# A nanobody against an ArsR family regulator, residue by residue

The target is an ArsR family transcriptional regulator from Alphaproteobacteria: MDAQSAVSALGALAQEHRLALFRLLVQAGEDGMPAGAIADALGVPNSSLSFHLAQLSKAGLVLQERRHRSIIYRADYGAMNDLLDYLMENCCAGADCGSTPGCAVENPETQPERKSA

The starting binder is a 124-residue nanobody: EVQLVESGGGVVQPGGSLRLSCAASGFTAEKYNVYWYRQAAGIERELIASILPEDETVYVDSVKGRFTISRDNSENTMYLQMNSLRAEDTGLYYCTATELIRSGFRFKPGDRYWGQGTLVTVSS

Folding the sequences together gives this model.
Amino acid sequence: MDAQSAVSALGALAQEHRLALFRLLVQAGEDGMPAGAIADALGVPNSSLSFHLAQLSKAGLVLQERRHRSIIYRADYGAMNDLLDYLMENCCAGADCGSTPGCAVENPETQPERKSA
Amino acid sequence: EVQLVESGGGVVQPGGSLRLSCAASGFTAEKYNVYWYRQAAGIERELIASILPEDETVYVDSVKGRFTISRDNSENTMYLQMNSLRAEDTGLYYCTATELIRSGFRFKPGDRYWGQGTLVTVSS
Repeated sequence: MDAQSAVSALGALAQEHRLALFRLLVQAGEDGMPAGAIADALGVPNSSLSFHLAQLSKAGLVLQERRHRSIIYRADYGAMNDLLDYLMENCCAGADCGSTPGCAVENPETQPERKSA
Repeated sequence: EVQLVESGGGVVQPGGSLRLSCAASGFTAEKYNVYWYRQAAGIERELIASILPEDETVYVDSVKGRFTISRDNSENTMYLQMNSLRAEDTGLYYCTATELIRSGFRFKPGDRYWGQGTLVTVSS
């Protein structure tokens, strides 16, 4: 992923309803959700939802698929993971980055739950 | 081993009701999405309803307002209450489940599990 793609993805997520929408689709898994269910969950009109879905799709964060008589929307996990990898690039480049949860090394307080070989 | 067992299918007249059950066992993760799919003859399986781990319900437009998904956490069982049934609702109804797996900074779709299906026939 390059900087322009990362900016596009971050820009698409930088709106309250689009962020909530994307997080909901991440939770929904590969089965996704139809637009009506998304609108109900977020409490937004279908017209506003269509615009938000278009913005997320243009940024490559949301996929749509026709399944029989329904259009189903899903989060693109590959795109999400690529964005996270881009943001975390060089954070843990072979060194302990300290206490940052996304870059933190193994949790030392829970070592009894993790067994070394 | 994860197992899903559907029950409650049968023959019903148009406008009638049925309640399907999906009993789940053997899950090792705390959070699962459980889904109902149906398959009519000559058509691919289609999502009709689901319930997410936070109890958010999902319905496709063709069943919205007629079907209600619910969960009994004490019995690890999902239900699909089907009202105002139509001939087009005829098909094999599958319960299916998947988990969302977090691996470090990444999310992965978990393994997919299917039940055997329960037949619903809406016929006058």

Numbering runs sequentially along each chain, with no antibody scheme. Every structure and every effect on binding here is a computed guess, presumably a reasonable one, and none is measured.

At the centre of the site, a target helix ends at Gln27 and Ala28 and runs into an acidic loop. Binder Asn33 and Tyr35 hydrogen-bond to backbone at the helix end, while binder Tyr35, Tyr37 and Arg112 surround the loop's Asp31. CDR3 also reaches the target helix bearing Tyr77, Met80, Asn81 and Asp85. CDR2 and the framework meet target Met33, Asp40, Ala41 and His68.

Each candidate is compared with the parent sequence, meaning the best design up to that point.

## CDR2 and the CDR3 contacts with the target helices

The candidate combining p.Pro53Tyr, p.Glu54Gln, p.Val58Thr and p.Arg106Ser looks like a far worse binder than the parent sequence in the prediction. In the parent, binder Pro53 and Glu54 graze target Gln27, Val58 rests on target Met33, and Arg106 lies against target Asn81 while forming a salt bridge with Asp85. The candidate has no reliable placement, so the damage cannot be traced to a particular contact.

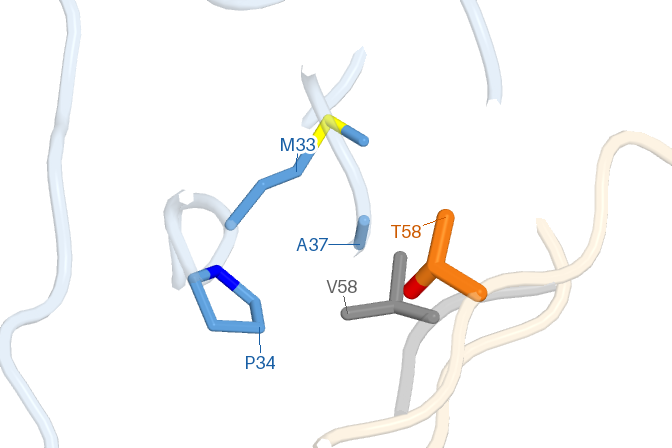
The p.Val58Thr change, with the old side chain in gray, the new one in orange, and target Met33, Pro34 and Ala37 in blue. These views use one predicted model apiece and draw its polar contacts as dashes; a bond that most other predictions lack is treated as absent in the text.

For p.Arg106Ser alone, the computed verdict is neutral, and the parent stays. Serine keeps the contact with target Asn81 but gives up the salt bridge to Asp85, while binder Phe105 picks up target Cys97. The bridge therefore seems dispensable, and this change alone does not account for the previous loss.

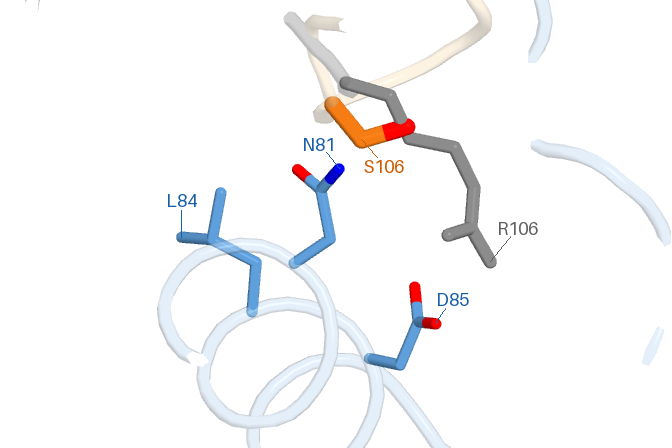
The p.Arg106Ser change beside target Asn81, Leu84 and Asp85.

The predicted binding call for p.Leu52Tyr, p.Pro53Leu, p.Thr98Arg and p.Leu100Ser together is a large loss. Binder Pro53 and Thr98 contribute little direct contact in the parent, but Leu52 sits against target Ala28, and Leu100 against target Val26 and Tyr77. Enlarging one leucine and shrinking the other could spoil that nonpolar fit, though no convincing complex emerges to confirm it.

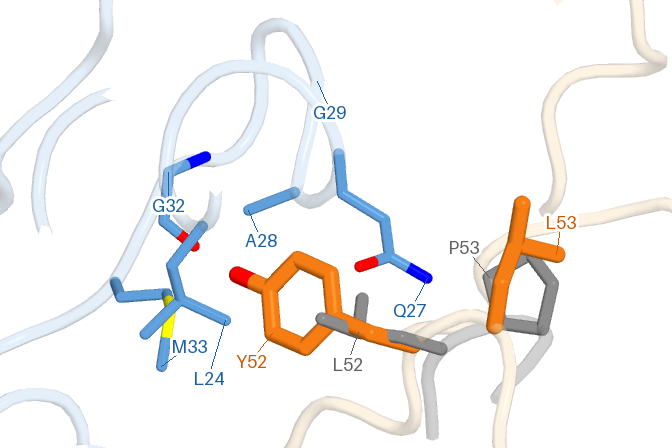
The p.Leu52Tyr and p.Pro53Leu changes laid onto the parent's pose, with target Leu24, Gln27, Ala28, Gly29, Gly32 and Met33.

As modelled, the p.Arg106Met candidate looks like a worse binder than the parent sequence. It removes the arginine that meets target Asn81 and Asp85, and its position becomes uncertain. Since serine is tolerated, lost charge is not a sufficient explanation. More likely, a long nonpolar side chain is a poor neighbour for an amide and a carboxylate.

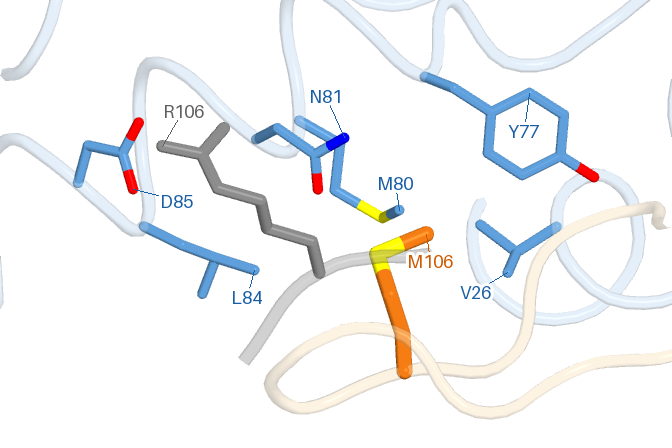
The p.Arg106Met change laid onto the parent's pose, with target Val26, Tyr77, Met80, Asn81, Leu84 and Asp85.

## Around target Gln27, Glu30 and Pro34

For p.Glu54Asn, the predicted verdict is neutral. The binder's glutamate only brushes target Gln27, whereas asparagine hydrogen-bonds to it. Such a bond may simply replace ones that both amides would make with water, and the change is not kept.

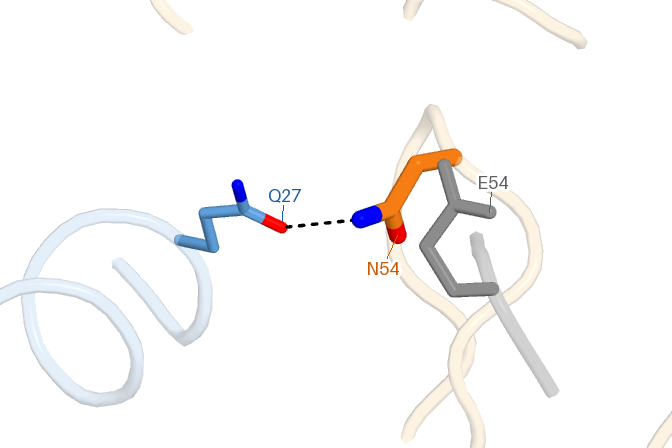
The p.Glu54Asn change next to target Gln27.

The computed binding call for p.Pro109Gly is no change. Proline leans on target Glu30, while glycine only skims Glu30 and Tyr77. Binder Phe107 gains a contact with target Val26, which may offset the lost packing. The parent keeps its proline.

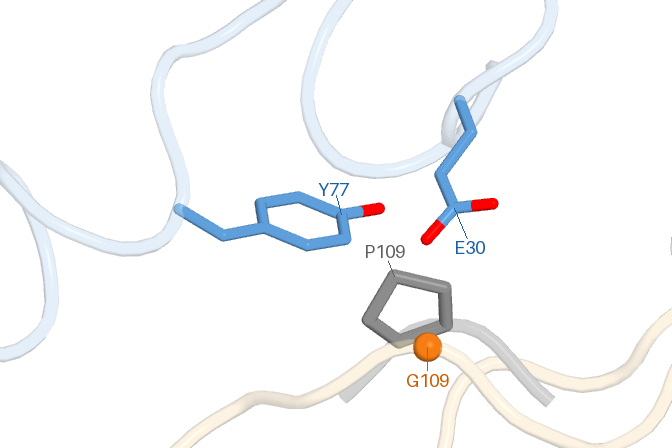
The p.Pro109Gly change with target Glu30 and Tyr77.

The p.Tyr59Arg candidate is predicted to bind neither better nor worse than the parent sequence. Either residue makes only glancing contact with target Pro34 and Ala37, so the new charge apparently has nothing to act on. Tyrosine stays.

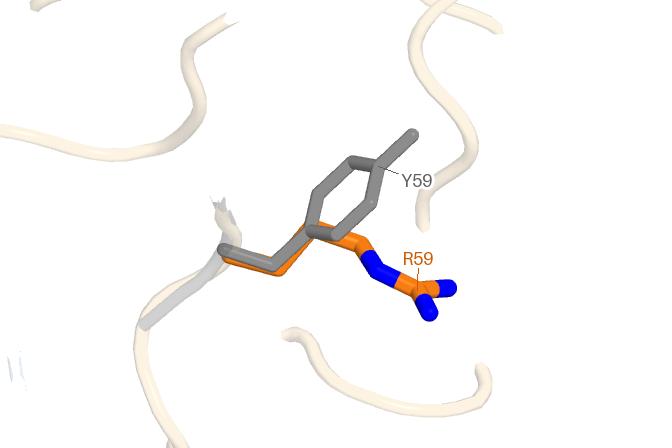
The p.Tyr59Arg change, with no target residue near enough to draw.

## CDR3 between target Asp85 and Asp31

For p.Phe105Tyr, the modelled verdict is a gain, and this candidate becomes the parent sequence. Phenylalanine hovers at the edge of contact with target Asn81, Leu84 and residues 101 to 103. Tyrosine settles against target Leu84, Asp85, Met88, Cys97 and Gly98, hydrogen-bonds to Asp85, and makes a backbone-to-backbone hydrogen bond with Gly98.

The only chemical addition is a hydroxyl, which plausibly anchors the ring at the carboxylate and holds it against the nonpolar side chains nearby. Elsewhere, binder Glu46 gains a salt bridge with target Arg69.

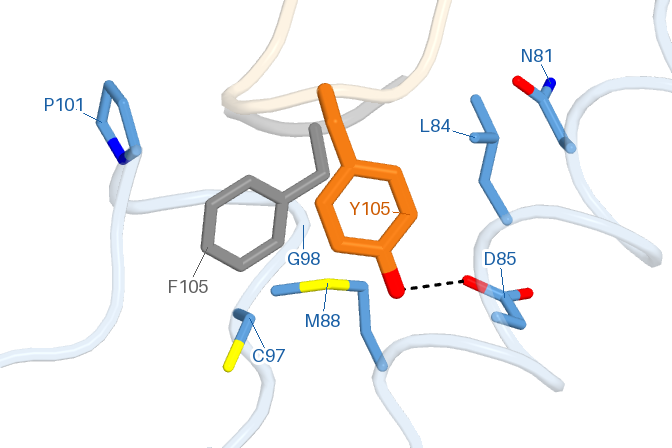
The p.Phe105Tyr change among target Asn81, Leu84, Asp85, Met88, Cys97, Gly98 and Pro101.

The binding call for p.Val58Thr, p.Ser103Gly, p.Gly104Leu and p.Arg106Gln is a large predicted loss. In the parent, binder Val58 covers target Met33, Pro34 and Ala37, Ser103 and Gly104 lightly touch the target stretch around Gly98, and Arg106 pairs with target Asp85 and Asp96. The candidate cannot be placed with confidence. A hydroxyl on the nonpolar patch could be costly, as could losing a flexible glycine, but neither change is tested alone.

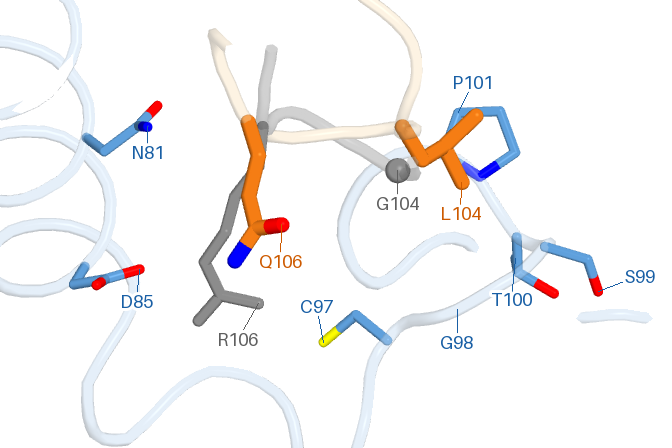
The p.Gly104Leu and p.Arg106Gln changes with target Asn81, Asp85, Cys97, Gly98, Ser99, Thr100 and Pro101.

The p.Arg112Trp candidate looks, by prediction, like a far worse binder than the parent sequence. Arginine forms a salt bridge with target Asp31, and with tryptophan no dependable bound arrangement remains. A bulky, neutral ring probably both deprives the acidic loop of a countercharge and crowds it.

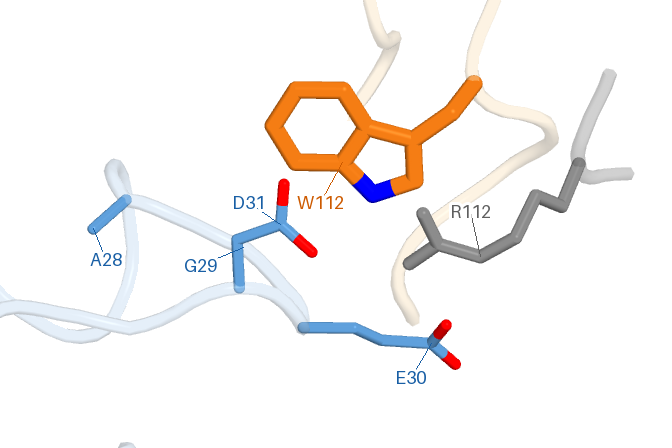
The p.Arg112Trp change facing target Ala28, Gly29, Glu30 and Asp31.

For p.Arg106Gln with p.Pro109Leu, the computed verdict is neutral, and neither is carried forward. Glutamine loses arginine's salt bridges but stays against target Asn81 and hydrogen-bonds to Asp85, consistent with a polar residue being enough here. Leucine extends proline's contact with target Glu30 to Gly29 and Tyr77. Meanwhile, binder Val60 replaces Val58 against target Pro34, and target Arg69 loses both an attraction to binder Glu46 and a repulsion from binder Arg38. These exchanges may roughly cancel.

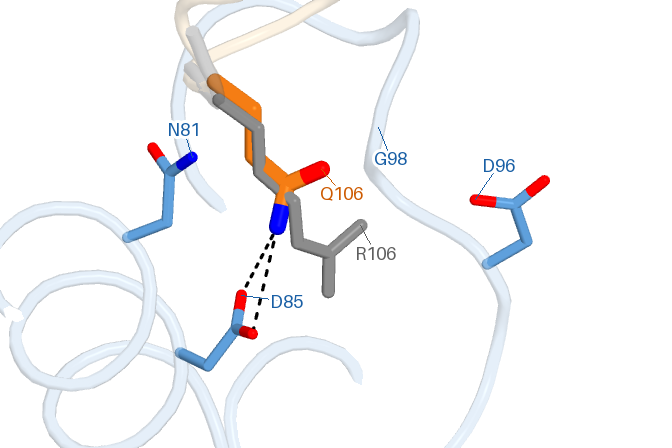
The p.Arg106Gln change with target Asn81, Asp85, Asp96 and Gly98.

The predicted binding call for p.Phe107Ile with p.Lys108Gly is a gain, and both enter the parent sequence. Isoleucine keeps the backbone hydrogen bond to target Asn81 but loses phenylalanine's contact with Met80. Glycine just reaches target Tyr77, where lysine has no steady partner. Binder Leu100 moves from target Val26 to Gln27, and binder Val58 loses target Pro34. These contacts do not explain the gain, although glycine might let the loop bend more comfortably.

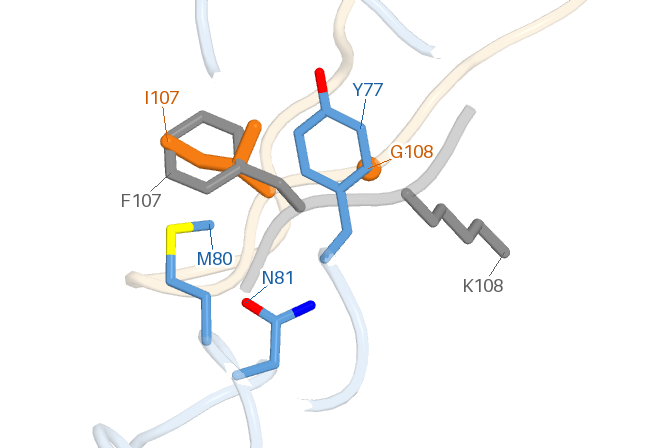
The p.Phe107Ile and p.Lys108Gly changes beside target Tyr77, Met80 and Asn81.

## The acidic loop and the helix before it

The candidate with p.Tyr35Phe, p.Val58Gly, p.Gly104Ser and p.Arg112Lys is expected to be a worse binder than the parent sequence. Phenylalanine touches target Ala28 but lacks tyrosine's hydrogen bond to that backbone and its contact with Asp31. Glycine at 58 gives up target Met33. Binder residue 104 remains peripheral, and Lys112 preserves the salt bridge to target Asp31.

The whole binder shifts, gaining contacts at target Leu24, Pro34 and Asp40 while losing others at Ala28 and His68. The missing hydroxyl and valine side chain are reasonable suspects, though their effects cannot be separated from the rest.

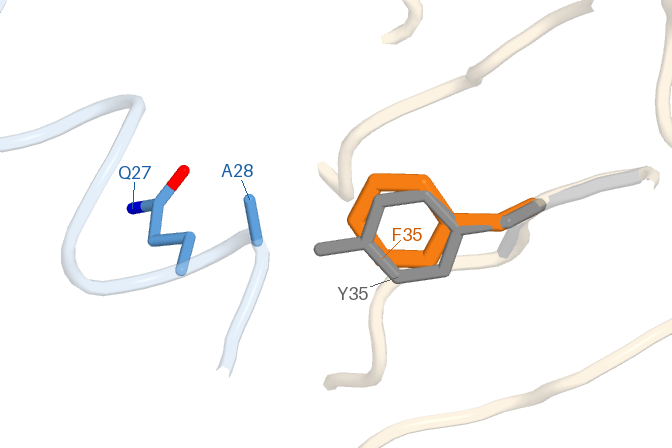
The p.Tyr35Phe change near target Gln27 and Ala28, with the old binder laid onto the new pose.

For p.Tyr35Trp with p.Arg112Tyr, the modelled verdict is a large loss. Both original residues engage target Asp31, and binder Tyr35 also bonds to the backbone of target Ala28. The candidate finds no trustworthy pose, presumably because the hydroxyl at 35 and the charge at 112 disappear together while aromatic bulk increases.

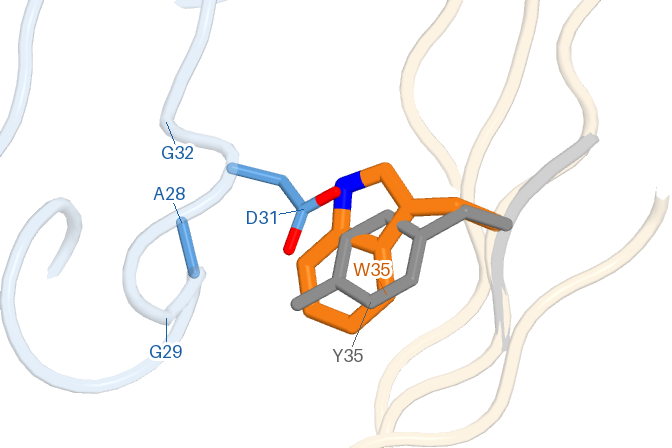
The p.Tyr35Trp change laid onto the parent's pose, with target Ala28, Gly29, Asp31 and Gly32.

The computed binding call for p.Asp55Gly, p.Glu56Ile, p.Thr98Tyr and p.Pro109Ile is a gain, and all four are kept. Binder Thr98 scarcely reaches target Asp31, whereas tyrosine lies along Gly29, Glu30 and Asp31, hydrogen-bonding to the backbone of the latter two and to the Asp31 side chain. Binder residue 56 trades a faint contact with target Ala41 for nonpolar packing against Leu24.

Binder Ile109 keeps proline's contacts with target Glu30 and Tyr77, and position 55 still has no steady partner. Some contacts from other binder residues to target Ala28, His68 and Tyr77 drop away. The tyrosine is the most conspicuous addition, and removing two carboxylates may also suit this acidic site, but the credit belongs to the set.

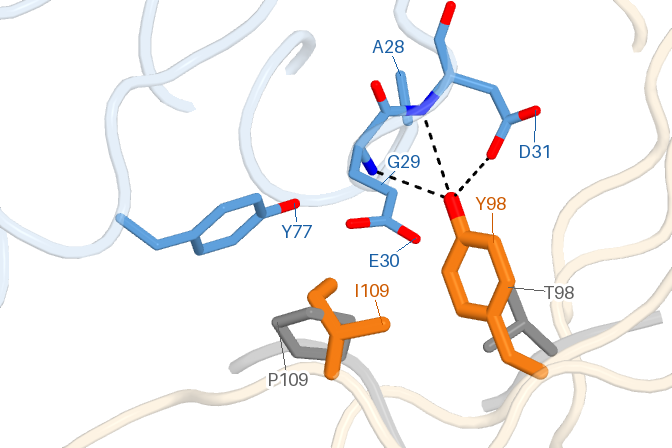
The p.Thr98Tyr and p.Pro109Ile changes with target Ala28, Gly29, Glu30, Asp31 and Tyr77.

## The whole interface

The best design overall carries p.Asp55Gly, p.Glu56Ile, p.Thr98Tyr, p.Phe105Tyr, p.Phe107Ile, p.Lys108Gly and p.Pro109Ile. It is predicted to bind far better than the start, with moderate confidence in the modelled interface.

Its sequence is: EVQLVESGGGVVQPGGSLRLSCAASGFTAEKYNVYWYRQAAGIERELIASILPEGITVYVDSVKGRFTISRDNSENTMYLQMNSLRAEDTGLYYCTAYELIRSGYRIGIGDRYWGQGTLVTVSS

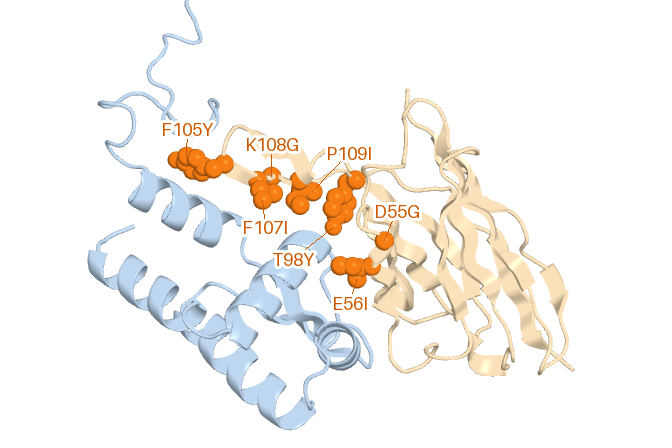
The final complex, with the target in pale blue, the binder in pale orange, and side chains that differ from the start as orange spheres.

The predictions favor a binder that surrounds target residues 27 to 31 with hydrogen-bond donors and a positive charge. Binder Asn33, Tyr35, Tyr37 and Tyr98 supply the bonds, and Arg112 pairs with target Glu30 and Asp31. Along the Asp85 helix, they favor tyrosine at binder position 105, the one gain isolated to a single change, followed by a polar residue at 106 that need not be charged, then isoleucine and glycine as a pair.

Around these anchors, the favored design has nonpolar side chains at binder positions 52, 56, 58 and 100, although the evidence comes only from combined changes. Positions 54, 59 and 109 tolerate the single substitutions tried. The predictions argue against methionine at 106 and a large aromatic at 112 and, less directly, against replacing Tyr35 or making Val58 smaller or more polar.